User: The target is a radical SAM protein from Nitrososphaerota: MDSSDDIFVYGMDPRTAKGMEPNREALEELFTAIMSTGVEHTKPTHGTLAGAIADEKLLPNLSRIMKAGPDNMIGVQAGFETGSLRLIGKYADRKLAPYDPSEWHWVVKEGVKSMNENYWIPAFTLIMGLDNDETPEDSWETIRLLSELEHEQPDSMFTATALNFVPIGLLGKF

The starting design is a 72-residue minibinder: GYKYTIKPLGDFDDEEDKENLEAFEDFIDMILAQIELFDDFDDESGEIFIRAGLFAIKYFAKQNDLDVTITR

Modelled complex:
């Protein structure tokens, strides 16, 4: 079994009802067990930028367990969704935990930096049409955040993949 | 590679508008660079990724009163 079956939020254990409790030890146990099967490569399927930086030992420990390095970079699908502070706070508060929506731009920038430093490459998901009251200002926040990231961290490695949400009332119009 | 043009559909006159247009060019450049990595792939996954990237450019352009033409 490879890591493609694992869906989880880094640095959190939703089962505890605390929502902010680190899940680092569980992830370390999981990937240790996977690597003990003799697989050459493994990777998590999903993670969060916030979870990756909220527990400073998480990525270094996972990178060691998974034997990450310059010749074995770890790709992870990392929820980004939007650069809009308004929308991220409204629809994606689990992506933020343990941080406030006002910290989202910092979380994104620090998350990419931390991941890259530990040999991880986030693949961002961008959600278009997150709700019906999305405004041009929301869209510009996303565009500007990505531009700032590129200019402030010119050596950063990440990709962006777009997901299209069509409001139910528009499904027959496409 | 891919080439593009951006035509503002409204007034983009002040400093914030100019900065936004530059940021939008960065966004397009980023998406197109990623798409070009899949141009040599001759499978369904590459095609889906390319179409999603082109659609995202057009979606964000429309949201911000920009008309973007993209050609190969």
């Amino acid at each position: 079994m490879d890591s493609s079956d694992d869906i989880f939020v880094y640095g959190m254990d939703p089962r505890t009802a605390k929502g902010m409790e680190p899940n680092r030890e569980a992830l370390e146990e999981l990937f240790t067990a996977i690597m003990s099967t003799g697989v050459e490569h493994t990777k998590p399927t999903h993670g969060t930028l916030a979870g990756a930086i909220a527990d400073e030992k998480l990525l270094p420990n996972l990178s060691r367990i998974m034997k990450a390095g310059p010749d074995n970079m770890i790709g992870v699908q990392a929820g980004f969704e939007t650069g809009s502070l308004r929308l991220i706070g409204k629809y994606a508060d689990r992506k933020l935990a343990p941080y406030d929506p006002s910290e989202w731009h910092w979380v994104v920038k620090e998350g990419v930096k931390s991941m890259n430093e530990n040999y991880w490459i986030p693949a961002f998901t961008l959600i278009m049409g997150l709700d019906n009251d999305e405004t041009p200002e929301d869209s510009w926040e996303t565009i500007r955040l990505l531009s700032e990231l590129e200019h402030e961290q010119p050596d950063s490695m990440f990709t962006a993949t777009a997901l299209n949400f069509v409001p139910i009332g528009l499904l027959g119009k496409f | 590679g891919y080439k593009y043009t951006i035509k503002p559909l409204g007034d983009f006159d002040d400093e914030e508008d100019k900065e936004n247009l530059e940021a939008f060019e960065d966004f397009i450049d980023m998406i197109l660079a990623q798409i070009e990595l899949f141009d040599d792939f001759d499978d369904e996954s590459g095609e889906i990724f390319i179409r999603a990237g082109l659609f995202a450019i057009k979606y964000f352009a429309k949201q911000n009163d920009l008309d973007v033409t993209i050609t190969r």

Where does it sit?

Expert: Two binder helices lie against a target helix bearing Trp140, Ile143 and Leu146, and against neighbouring strands that include Met128 and Thr159 to Asn164. All structures and effects here come from comparing computed interfaces, not from measurement.

User: Binder Phe49 rests against target Thr161. What does Phe49→Asn do?

Expert: Predicted binding is essentially unchanged. Asn49 only grazes Thr161, which suggests that the ring's contact contributes little. The starting design remains the parent sequence, the one to which each substitution is added.

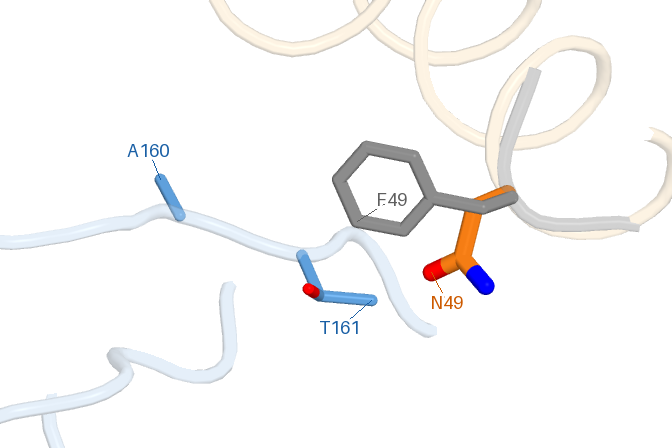
Phe49→Asn beside target Ala160 and Thr161, with the old side chain gray, the new one orange and target residues blue. Each close-up shows one of several predicted models, with close polar atoms joined by dashes; the text follows the consensus of the predictions, so the two can differ.

User: And Phe49→Tyr, at that same contact?

Expert: Computed binding again holds level, so the parent keeps Phe49. Tyrosine lies against target Thr161 as phenylalanine does, and its hydroxyl seems to add nothing useful.

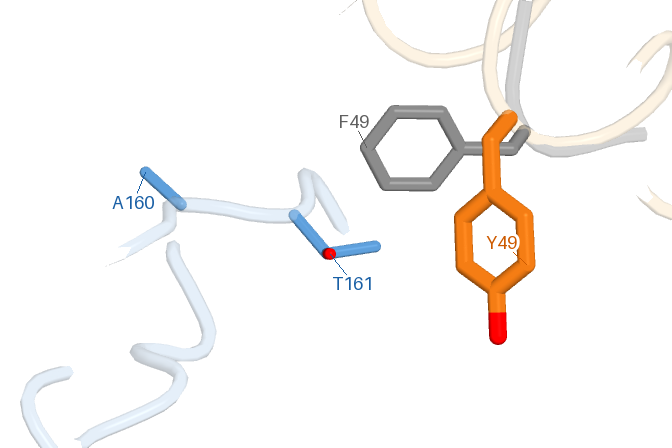
Phe49→Tyr beside target Ala160 and Thr161.

User: Phe27, on the binder's first helix, contacts target Ile143 and Leu146. What about Phe27→Met?

Expert: Predicted affinity decreases sharply, and the substitution is dropped. The binder cannot be placed reliably, so its new contacts are unknown. Methionine is also hydrophobic, but this patch probably needs the broad, rigid surface of a ring.

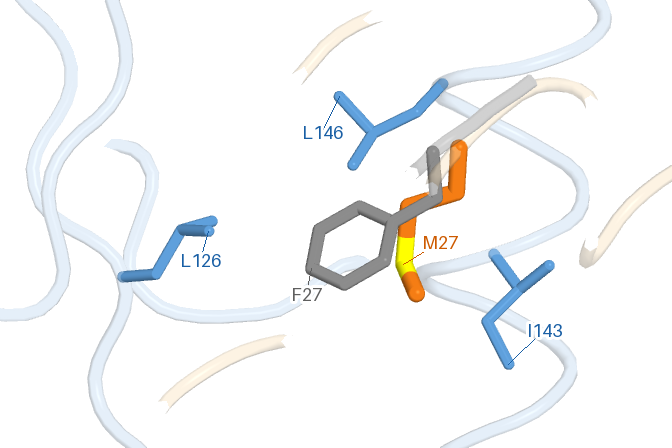
Phe27→Met with target Leu126, Ile143 and Leu146.

User: What happens with Phe49→Val/Gln63→Met? Phe49 meets target Thr161, while Gln63 skims target Glu134, Pro136 and Ser139.

Expert: Predicted affinity stays about the same, and so does the parent sequence. Val49 has no consistent partner, while Met63 settles against target Glu134, Thr135 and Pro136. Elsewhere, binder Tyr59, Lys62 and Asn64 gain packing, and Phe60 loses target Thr142. These changes may be minor or may offset each other.

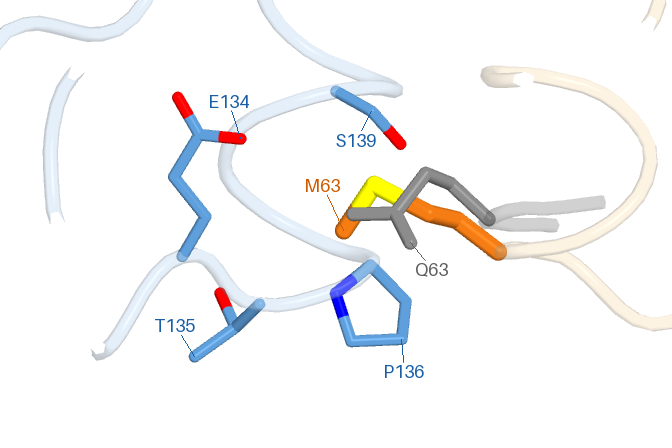
Gln63→Met with target Glu134, Thr135, Pro136 and Ser139.

User: Binder Tyr59 leans on target Met128 and hydrogen-bonds to Glu134 and the Gly129 backbone. How does Tyr59→Trp fare?

Expert: It makes no clear difference to computed binding and is not kept. Trp59 retains the Met128 contact without the hydrogen bonds, so packing may be the main job of this position.

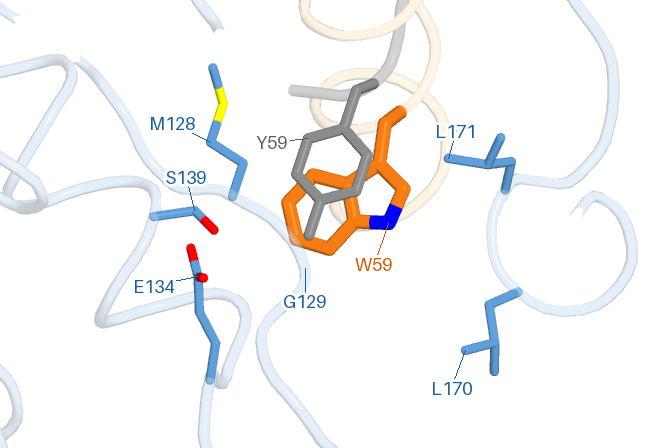
Tyr59→Trp with target residues including Met128, Gly129 and Glu134.

User: And Ala23→Pro/Phe27→Met? Ala23 touches target Arg144, and Phe27 covers target Ile143 and Leu146.

Expert: Computed binding goes down, and the parent stands. No dependable arrangement of the complex emerges. Proline tends to disrupt helices, but it cannot be singled out, since Phe27→Met alone gives an even larger predicted loss.

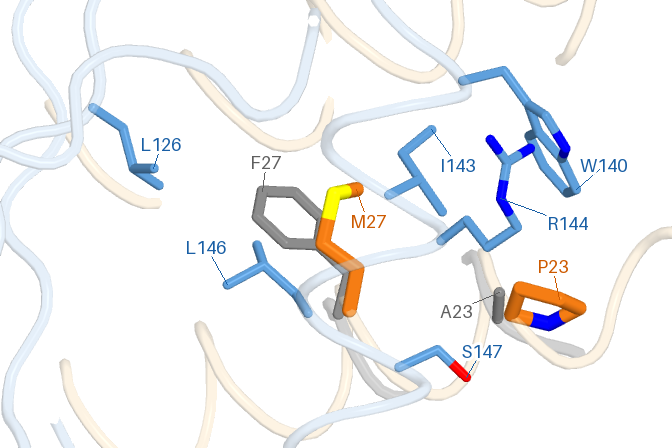
Ala23→Pro/Phe27→Met with target residues including Ile143, Arg144 and Leu146.

User: Binder Met30 contacts target Phe158, and Gln34 lies against target Thr159 while hydrogen-bonding to the Ala160 backbone. What does Met30→Trp/Gln34→Phe do?

Expert: The pair is expected to reduce affinity and is set aside. The binder's position becomes uncertain. The large rings may crowd the target strand, and phenylalanine's side chain cannot hydrogen-bond to it, but the separate effects are unknown.

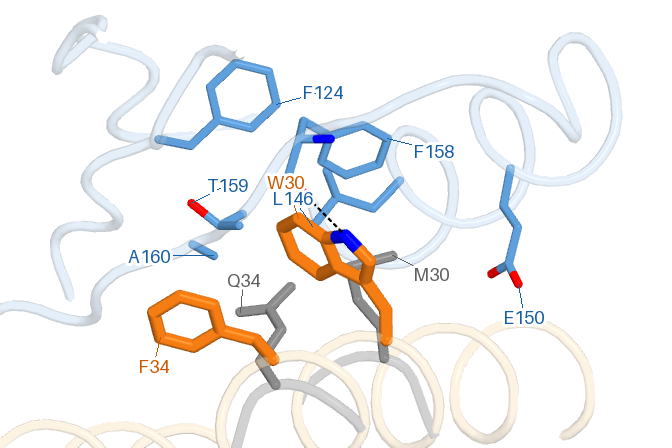
Met30→Trp/Gln34→Phe with target residues including Phe158, Thr159 and Ala160.

User: What about Phe24→Leu/Asp26→Glu? Phe24 sits against target Trp140 and Ile143. Asp26 hydrogen-bonds to target Ser147 and His151, close to the like charge of Glu150.

Expert: Predicted binding is weaker, so neither is adopted. The modelled complex is too uncertain to assign contacts. Leucine offers less surface, and the longer glutamate may misplace its carboxylate; either could be responsible.

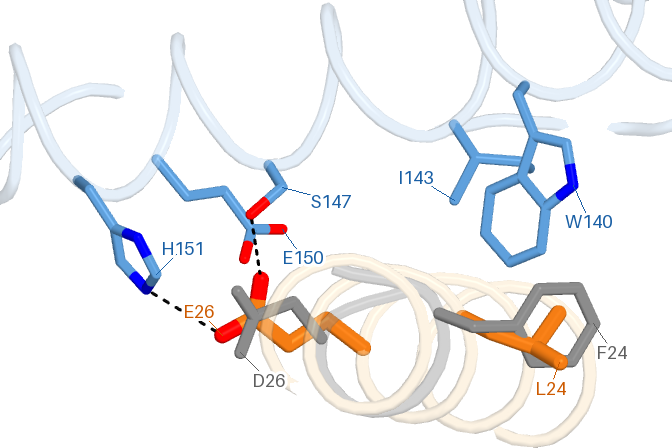
Phe24→Leu/Asp26→Glu with target Trp140, Ile143, Ser147, Glu150 and His151.

User: How about Ala23→Tyr/Met30→Leu, where the old residues touch target Arg144 and Phe158, respectively?

Expert: Predicted affinity decreases, leaving the parent in place. This design has no well-defined placement either. Tyrosine may be too bulky for alanine's space, or leucine may fit poorly beside Phe158.

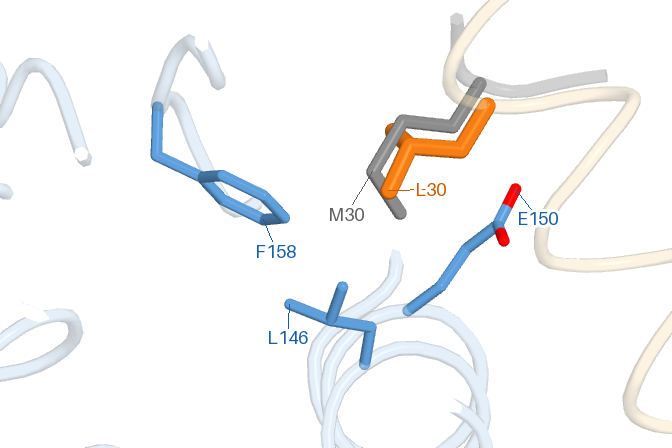
Met30→Leu with target Leu146, Glu150 and Phe158.

User: What does Phe24→Asn do at the contact with target Trp140 and Ile143?

Expert: Computed binding goes down steeply, and Phe24 stays. There is no trustworthy complex to inspect, but a small polar amide is probably a poor cover for these hydrophobic side chains. It might also loosen the binder's own core.

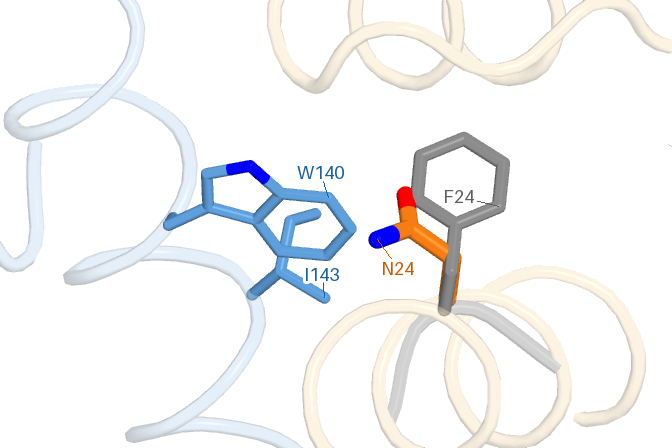
Phe24→Asn, laid onto the parent's pose, with target Trp140 and Ile143.

User: And Glu16→Ala/Tyr59→Met? Glu16 just brushes target Arg144, while Tyr59 engages target Met128, Gly129 and Glu134.

Expert: Expected affinity hardly moves, and the parent is retained. Ala16 makes no lasting contact, and Met59 keeps only the packing against Met128. Binder Phe60 gains target Leu126, while Phe55 loses target Met128. As with tryptophan, the tyrosine's hydrogen bonds appear dispensable.

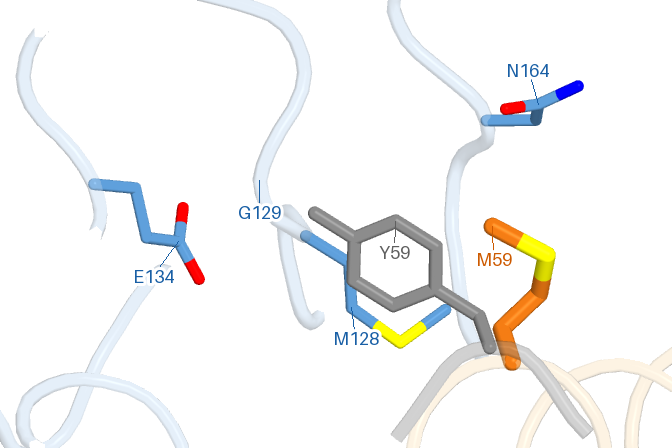
Tyr59→Met with target Met128, Gly129, Glu134 and Asn164.

User: What comes of Met30→Ile/Gln63→Met? Met30 rests on target Phe158, and Gln63 lightly touches target Glu134, Pro136 and Ser139.

Expert: Predicted binding is stronger, and this design becomes the parent sequence. Ile30 reaches target Leu146 and Glu150 as well as Phe158, and Met63 lies along target Thr135 and Pro136. Binder Gln34 moves its hydrogen bond from target Ala160 to Thr159, Phe49 gains target Leu163, and Tyr59 loses its bond to target Gly129.

Branched isoleucine plausibly fills the hydrophobic patch better. Met63 brings no net gain when paired with Val49, which points toward Ile30, but no design isolates either substitution.

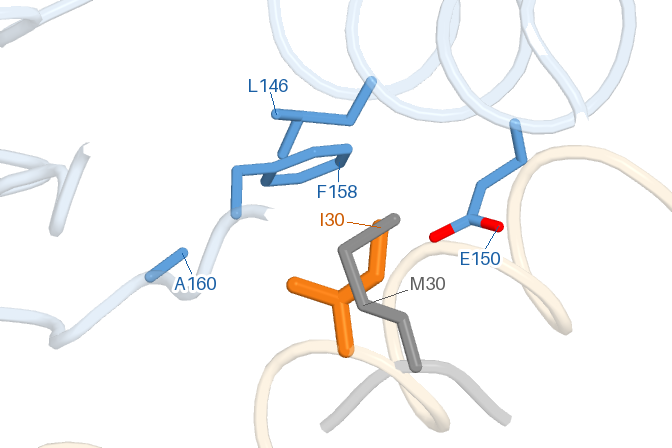
Met30→Ile with target Leu146, Glu150, Phe158 and Ala160.

User: In this parent, Asp26 hydrogen-bonds to target Ser147 and His151, and Phe49 contacts target Thr161 and Leu163. What about Asp26→Leu/Phe49→His?

Expert: These substitutions are expected to reduce affinity and are not carried forward. Leu26 touches Ser147 and Glu150 without hydrogen bonds, and His49 scarcely reaches Thr161. Binder Ile30 also loses target Leu146, and Gln34 loses target Thr159 and Thr161. Given the earlier tolerance at position 49, the missing aspartate bonds are the likelier cause, though histidine may contribute.

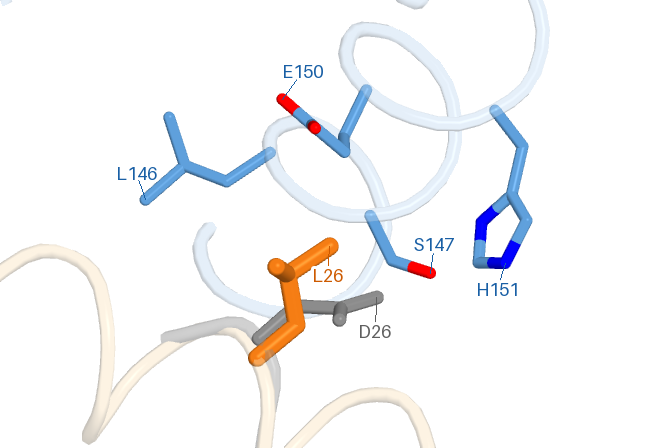
Asp26→Leu with target Leu146, Ser147, Glu150 and His151.

User: Binder Asn20 lies against target Trp140 and hydrogen-bonds to Arg144. What does Asn20→Arg do?

Expert: Computed binding goes up, and Arg20 joins the parent sequence. It keeps the Trp140 contact and gives up the bond to Arg144. Binder Ala23 now meets Trp140, while Phe24 and Asn64 leave it. Binder Tyr59 hydrogen-bonds to target Glu134, and Phe60 picks up target Thr142.

Arginine's long chain and flat, charged tip often suit a tryptophan ring. That could be the reason, although the contacts alone do not settle it.

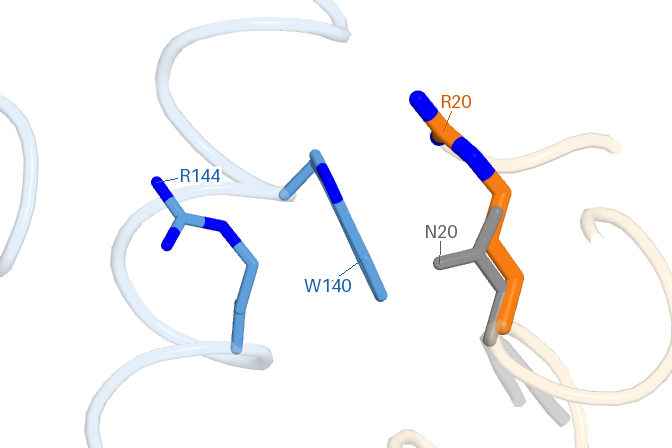
Asn20→Arg with target Trp140 and Arg144.

User: And Gln34→Ser/Ala52→Asn? Gln34 now rests against target Ala160, and Ala52 makes only glancing contact with target Met128 and Ala162.

Expert: Predicted affinity increases, and both are kept. Ser34 hydrogen-bonds to the backbone of Ala160 and Asn52 to that of Ala162, each also packing against its partner. Short polar side chains seem well placed to satisfy this strand's backbone groups, though each one's share is unknown.

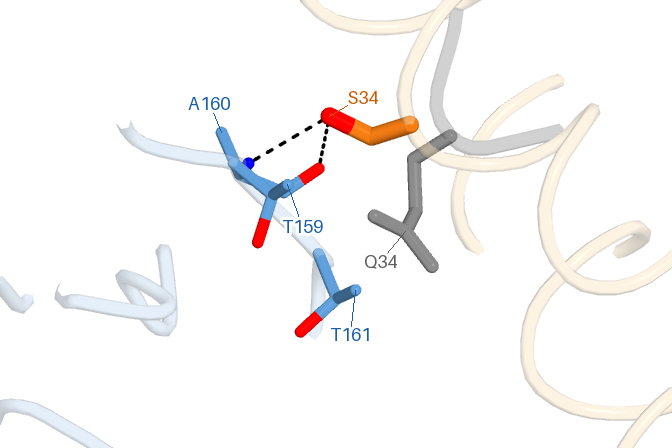
Gln34→Ser with target Thr159, Ala160 and Thr161.

User: Which design comes out best overall?

Expert: It carries Asn20→Arg/Met30→Ile/Gln34→Ser/Ala52→Asn/Gln63→Met: GYKYTIKPLGDFDDEEDKERLEAFEDFIDIILASIELFDDFDDESGEIFIRNGLFAIKYFAKMNDLDVTITR

Its predicted binding is far stronger than that of the starting design, and its interface is modelled with confidence.

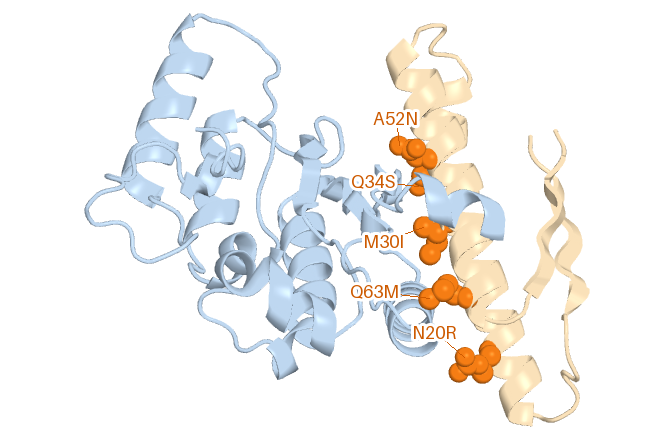
The final complex, with the target pale blue, the binder pale orange and side chains that differ from the start as orange spheres.

User: What does this target want from a binder?

Expert: The predictions favor an aromatic centre, with binder Phe24 on target Ile143 and Phe27 on target Leu126, Ile143 and Leu146. Binder Ile30 extends that surface toward target Phe158, and Met63, introduced with it, covers the region around target Pro136. Binder Phe55 and Phe60 add further packing, though neither is varied.

Around the centre, they favor Arg20 against target Trp140, Asp26 bonded to target Ser147 and His151, and short polar residues at binder positions 34 and 52 that reach the backbone of target Ala160 and Ala162. Binder position 49 tolerates several side chains, and position 59 accepts tyrosine, tryptophan or methionine against target Met128.

The predictions argue most strongly against Asn24 and Met27 in place of the binder's central rings. With less certainty, because the substitutions come in pairs, they also disfavor proline or tyrosine at 23, large aromatics at 30 and 34, and replacing Asp26.